Q: A tyrosine sits midway along a strand of the target, a fibronectin type-III domain-containing protein from the salmon family. How does an 87-residue minibinder engage it?

Target sequence: MFPLFLPDPSRLRNMHCFPKSSSSISCSWTFPDSQWDSYTVEVRQQDSWELVYALRLARDSTLLNLENLQPHRRYSVAVRVASAGLSSPAVEENVVTMIDRE

Starting binder: SLYSVEIDGQEILVSPKVLLNMARNAAKSDDVEDLKKLLEVIEENADDIKALMASDAESRDAGKEIRKYLKEKGGEGLPITDVFDVQ

A model of the two together, with the target as the first chain:
């Protein structure tokens, strides 16, 4: 049996998240410095630590738009680079959605 | 617990609260086709959705908005459901 050892991919660079609205968040980043195939995303509501989204993004993604969130809530967005079955350390940002105006 | 929903040909996993918000927003946009898909998932998980609306005011309000839309659109091929009925 020959174990295969590959280095973990490098984490995302220059990740920044901001609220777009009372129900939406946008995040952007630059491409990793190492080989990569895709990204995995987990979004948690921070007060409860409840996982509210899990998804994968294509290799060429530098932008994540999250919709259908609740107003004035703190979310943790964690993004990992994936390559050949390996994952980078997560880059995490906390973002608070805007107040619902009416 | 996450539910699988298909958006633009891609599967995403969402919480019950996000699922309800998606359905409410589909109703507000008059997006009947997306609402039909979302209602199927909601009905498959009706016990969880009812429990959420019983325990969370924001989720209960979303359910009321969806129910109002369904009453206004009666007969447009939307599934008949009592998941959102208020006693």
């Amino acid at each position: 049996m020959f174990p295969l050892f590959l280095p973990d991919p490098s984490r995302l660079r220059n990740m920044h998240c901001f609220p777009k609205s009372s129900s939406s968040i946008s995040c952007s980043w630059t491409f990793p410095d190492s080989q990569w195939d895709s990204y995995t995303v987990e979004v948690r509501q921070q007060d409860s630590w409840e996982l509210v989204y899990a998804l994968r993004l294509a290799r060429d993604s530098t932008l994540l738009n999250l919709e259908n969130l609740q107003p004035h809530r703190r979310y943790s967005v964690a993004v990992r680079v994936a390559s050949a079955g390996l994952s980078s350390p997560a880059v995490e940002e906390n973002v608070v959605t805007m107040i619902d105006r009416e | 617990s996450l539910y699988s929903v298909e958006i633009d040909g891609q599967e995403i996993l969402v919480s019950p609260k996000v699922l309800l918000n998606m359905a409410r927003n589909a109703a507000k946009s008059d997006d009947v086709e997306d609402l039909k898909k979302l209602l199927e998932v909601i009905e498959e998980n009706a016990d969880d959705i009812k429990a959420l609306m019983a325990s969370d005011a924001e989720s209960r309000d979303a359910g009321k908005e969806i129910r109002k839309y369904l009453k206004e659109k009666g007969g447009e091929g939307l599934p008949i459901t009592d998941v959102f009925d208020v006693q």

A: The binder's second strand pairs with the strand carrying that tyrosine, Y53, while its first and third helices reach the target loop around N68 and Q70. All structures and outcomes here are computed, not measured, and real binding may differ.

Q: One mutant changes L to M at position 2, L to I at 13, V to L at 14 and D to L at 56. The old residues meet the target's L51, A54, Y53 and, faintly, Q70, respectively. Does it outperform the start?

A: No, it is predicted to do far worse. No reliable bound arrangement emerges, so the fault cannot be traced to one mutation.

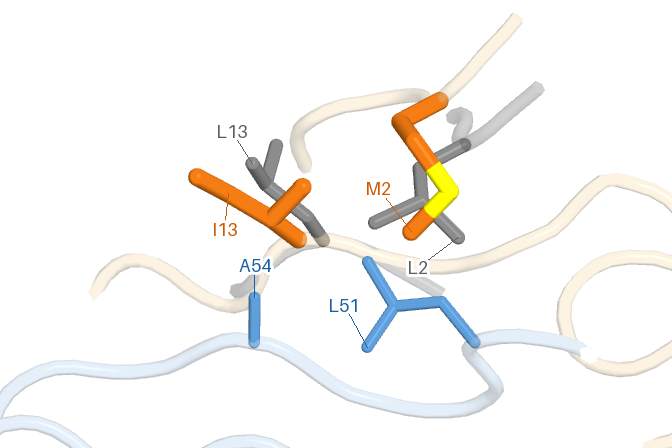
Binder mutations L to I at 13 and L to M at 2 near target L51 and A54, with old side chains gray, new ones orange and target residues blue. In every panel, a dashed line is a polar contact in that particular model; some don't hold up in repeat predictions, and the text doesn't count them.

Q: Take L to F at position 13 with K to R at 28. L13 rests against the target's A54 and bonds to its backbone; K28, in the first helix, has no lasting contact. Does this hurt binding?

A: No, it is predicted to help, and this becomes the running best. F13 keeps both interactions, and R28 stays clear. A broad ring may cover the small alanine better, though neither mutation is tested alone.

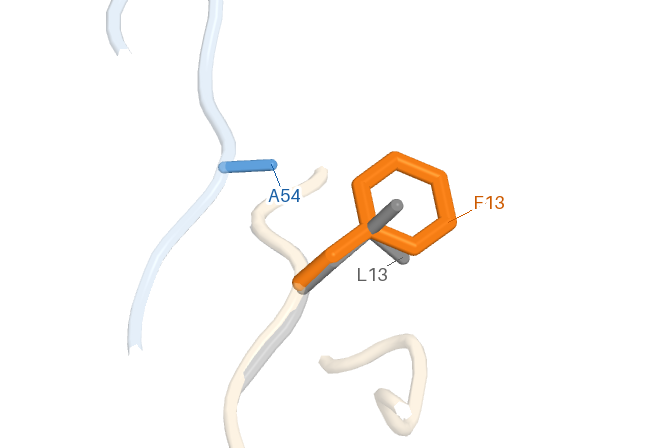
L to F at binder position 13, beside target A54.

Q: What is expected from F to Y at position 13 and M to S at 22? F13 lies on the target's A54, and M22, in the first helix, on its N68.

A: Probably diminished binding. Y13 preserves the contacts, and S22 still touches N68, adding a hydrogen bond. That bond may not repay the loss of methionine's bulk, or the tyrosine hydroxyl may be unwelcome.

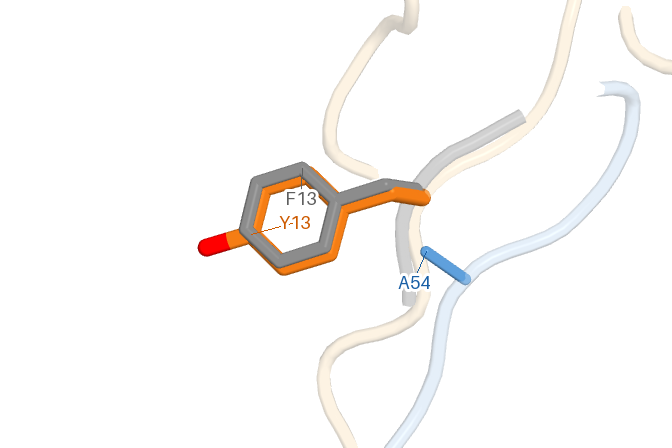
F to Y at binder position 13, beside target A54.

Q: In the third helix, E58 hydrogen-bonds to the target's Q70 and forms a salt bridge with its R73, while D61 has no regular partner. Would E to Y at position 58 with D to K at 61 be better or worse?

A: Far better, by prediction, making this the running best. Y58 lies against Q70 and P71, and K61 has no partner either. Elsewhere, binder I12 gains target Y53, and binder K17 reaches Q45 and E50. Aromatic rings pack well on proline, a plausible explanation, but removing two negative charges may also matter.

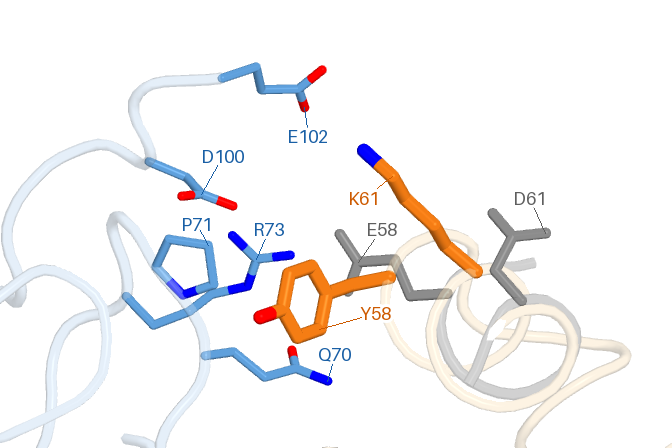
E to Y at binder position 58 and D to K at 61, with target Q70, P71 and R73.

Q: Binder loop residues L2 and D56 respectively touch the target's L51 and hydrogen-bond to its Q70. Does L to M at position 2 with D to M at 56 weaken or strengthen the grip?

A: It greatly weakens the predicted grip. M2 reaches both L51 and Y53, but M56 only grazes Q70. The binder's S59 also loses its hydrogen bond to Q70, and I12 leaves Y53. Losing polar partners for that glutamine is a plausible cost.

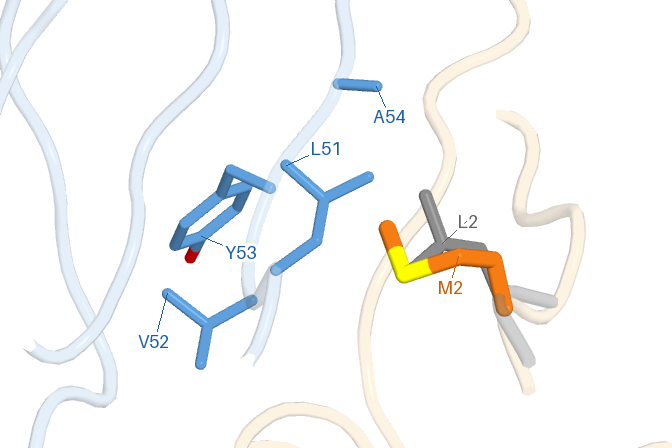
L to M at binder position 2, near target L51 and Y53.

Q: Which way does affinity shift with V to I at position 18 and Y to D at 58? V18, in the first helix, touches the target's V52 and Y53; Y58 covers its Q70 and P71.

A: Downward, in the prediction. I18 extends to N68 and L69, and binder L2 gains V52, but D58 merely brushes Q70 and R73. Binder I12 loses Y53, and K17 loses its hydrogen bond to Q45 and packing on E50. Those contacts arrived with Y58, suggesting that the ring helps seat the whole binder.

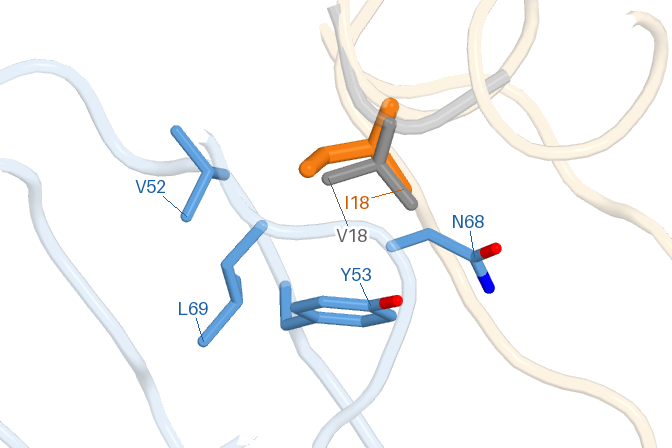
V to I at binder position 18, with target V52, Y53, N68 and L69.

Q: Consider I to V at position 7, P to A at 16, R to A at 67 and K to N at 73. Of these binder residues only P16, in the first helix, reaches the target, skimming E50. Does this mutant beat the running best?

A: Yes, it is predicted to, and takes its place. None of the new residues holds a target contact, so contacts do not explain the gain. An effect on the binder's own fold is possible.

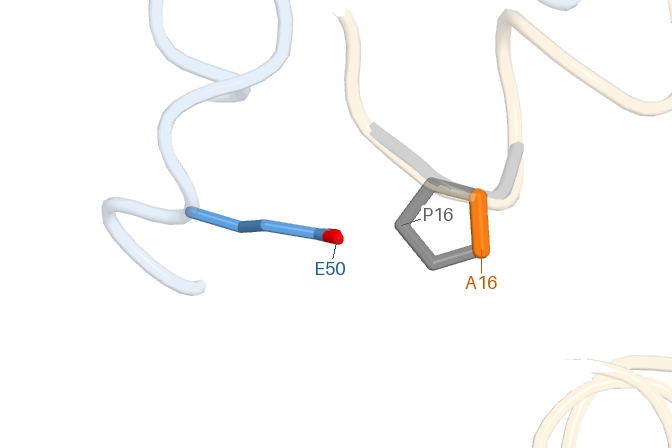
P to A at binder position 16, near target E50.

Q: Another mutant has F to N at position 13, K to R at 17, V to I at 41 and Y to E at 58. F13 and Y58 cover the target's A54 and Q70–P71. K17, in the first helix, hydrogen-bonds to Q45 and forms a salt bridge with E50; V41 is off the interface. Does binding suffer?

A: Yes, predicted binding suffers badly. N13 and E58 keep the same partners, and I41 has none. R17 retains the salt bridge and touches Q70, but gives up Q45. Losing that bond and two aromatic surfaces could each contribute.

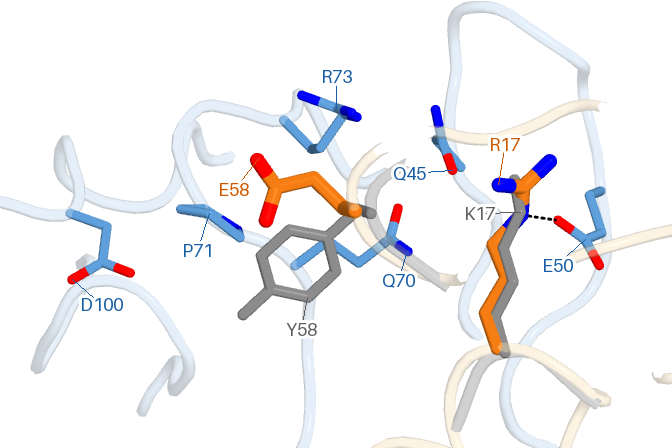
K to R at binder position 17 and Y to E at 58, with target Q45, E50, Q70 and P71.

Q: What should follow from L to F at position 2 and V to I at 14? L2 touches the target's L51, and V14, in the pairing strand, its Y53.

A: Probably weaker binding. F2 adds V52 to its contacts, and I14 stays on Y53. The contacts show no obvious defect; perhaps the larger side chains crowd the paired strands.

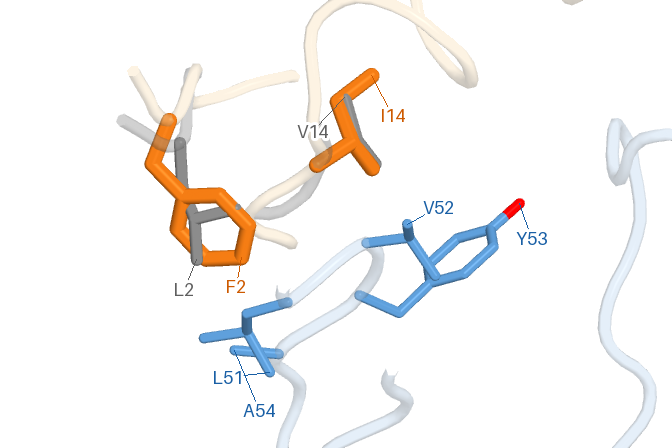
L to F at binder position 2 and V to I at 14, along target L51 to A54.

Q: Would V to I at position 41 and I to V at 66 make things better or worse? They lie in the second and third helices, without sustained target contact.

A: Neither, according to the prediction, so the running best stays. Both replacements are conservative and remain off the interface. This also makes I41 an unlikely cause of the earlier drop.

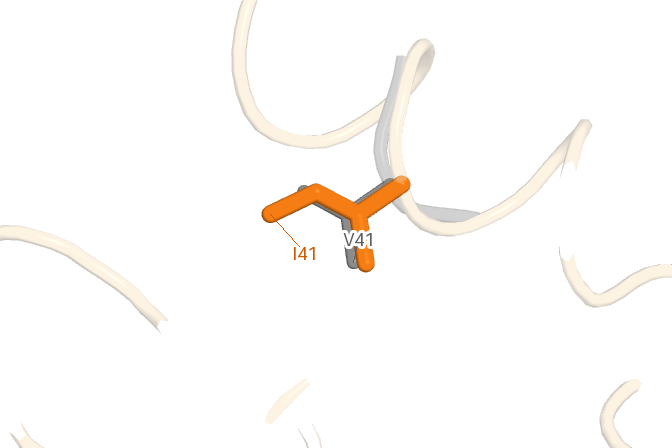
V to I at binder position 41, with no target residue close enough to draw.

Q: Does S to E at position 29 with D to G at 30 loosen or tighten the hold? They sit where the first helix ends, neither engaging the target.

A: The predicted hold is essentially unchanged, and the pair is not kept. Neither new residue finds the target, so the acidic group probably just moves along a free surface.

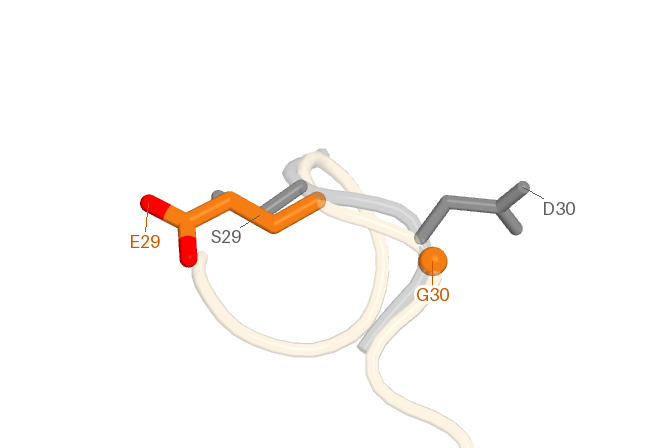
S to E at binder position 29 and D to G at 30, with no target residue nearby.

Q: Where does affinity go with L to T at position 52 and D to N at 85? The binder's L52, in the second helix, and D85, near its tail, have no stable target contacts.

A: It likely stays about level, leaving the running best in place. T52 and N85 make no such contacts either, which may be why the altered polarity and charge matter little.

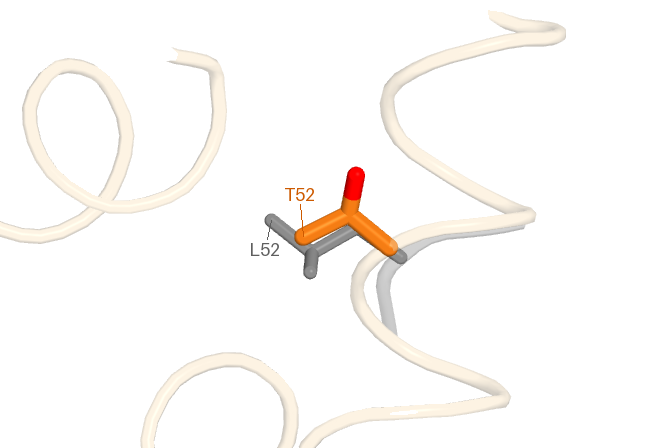
L to T at binder position 52, with no target residue in range.

Q: Binder S15, just past the pairing strand, touches the target's V52 and bonds to its backbone; D56 hydrogen-bonds to Q70. Is S to T at position 15 with D to L at 56 an improvement?

A: No, it is predicted to be far worse, with no dependable docking arrangement. Leucine's side chain cannot hydrogen-bond to Q70, and branched threonine might disturb the strand pairing. Every hydrophobic replacement of D56 accompanies a large drop, though always alongside other mutations.

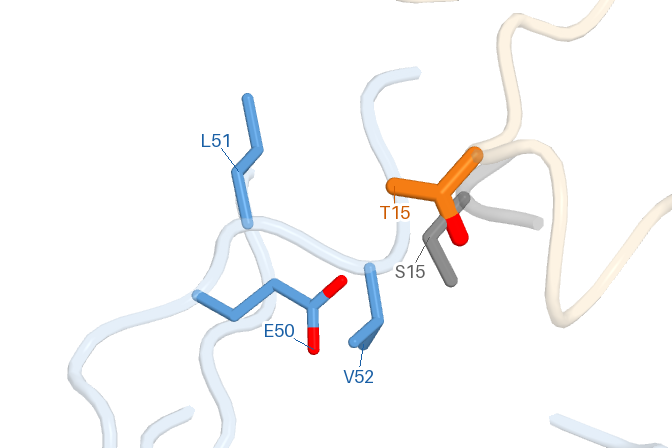
S to T at binder position 15, near target E50, L51 and V52.

Q: Is there harm in V to I at position 14 with S to R at 15? The old residues sit on the target's Y53 and V52.

A: Yes, a large predicted loss. I14 keeps Y53. R15 keeps V52, bonds to L51's backbone and forms a salt bridge with E50, but binder K17 stops packing on E50. The arginine may compete with that lysine, although I14 could share the blame.

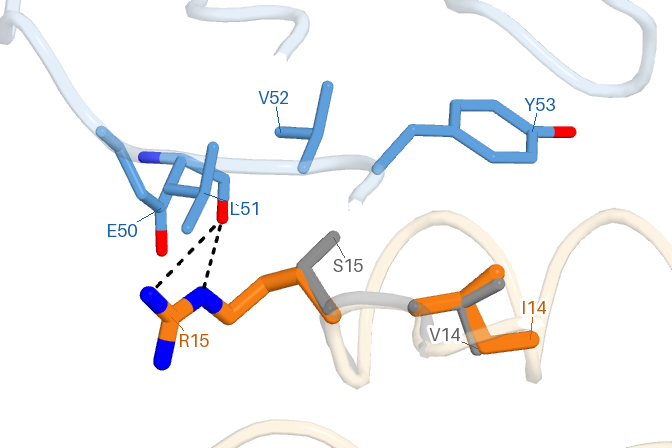
S to R at binder position 15 and V to I at 14, along target E50 to Y53.

Q: What is the outlook for L to W at position 2 and N to H at 21? L2 meets the target's L51; N21, in the first helix, touches its N68 and hydrogen-bonds to that residue's backbone.

A: Probably much weaker binding. The model cannot place this mutant convincingly. Tryptophan may be too bulky, or histidine may not reproduce the hydrogen bond.

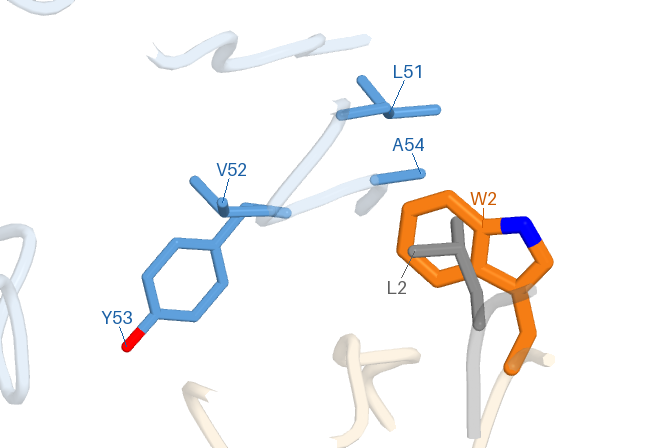
L to W at binder position 2, near target L51 to A54.

Q: Would V to M at position 14 with K to T at 17 help or hinder? V14 rests on the target's Y53, while K17 engages its Q45 and E50.

A: The prediction says hinder. M14 still meets Y53, and binder S15 gains E50, but T17 only brushes E50, V52, N68 and Q70. Short, uncharged threonine loses both the Q45 bond and the salt bridge, a likely cost that cannot be separated from M14's effect.

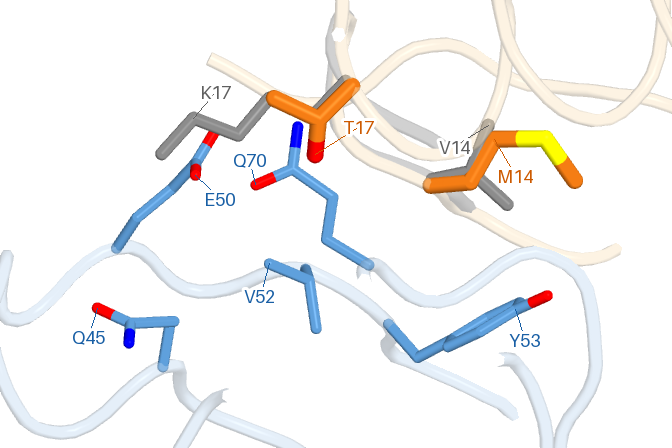
K to T at binder position 17 and V to M at 14, with target Q45, E50 and Y53.

Q: Which design comes out best overall?

A: The one carrying V7, F13, A16, R28, Y58, K61, A67 and N73. It is predicted to bind far better than the start, with a confidently modelled interface.

Final binder: SLYSVEVDGQEIFVSAKVLLNMARNAARSDDVEDLKKLLEVIEENADDIKALMASDAYSRKAGKEIAKYLKENGGEGLPITDVFDVQ

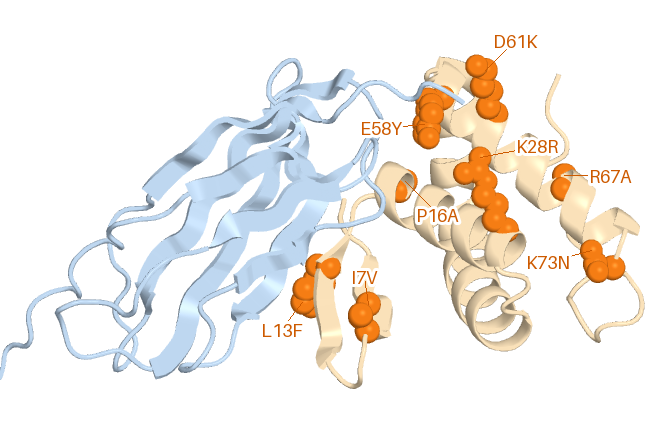
The final complex, with the target pale blue, the binder pale orange and side chains that differ from the start as orange spheres.

Q: What does this target want from a binder?

A: The predictions favor backbone pairing with the target's V52 and A54 through a small S15 and an aromatic F13. Around it go compact hydrophobic binder residues: L2 on L51, and I12, V14 and V18 around Y53. Binder K17 supplies a long, positive side chain for Q45 and E50. At the target loop, N21 and N25 hydrogen-bond to N68, M22 packs against it, D56 bonds to Q70, and aromatic Y58 covers Q70 and P71.

The predictions disfavor larger residues at binder positions 2, 14 and 15, replacing K17, hydrophobic residues at 56 and acids at 58. Since the mutations come in groups, each preference is an inference. Extra contacts alone are a poor guide, as several mutants gain them while losing predicted affinity.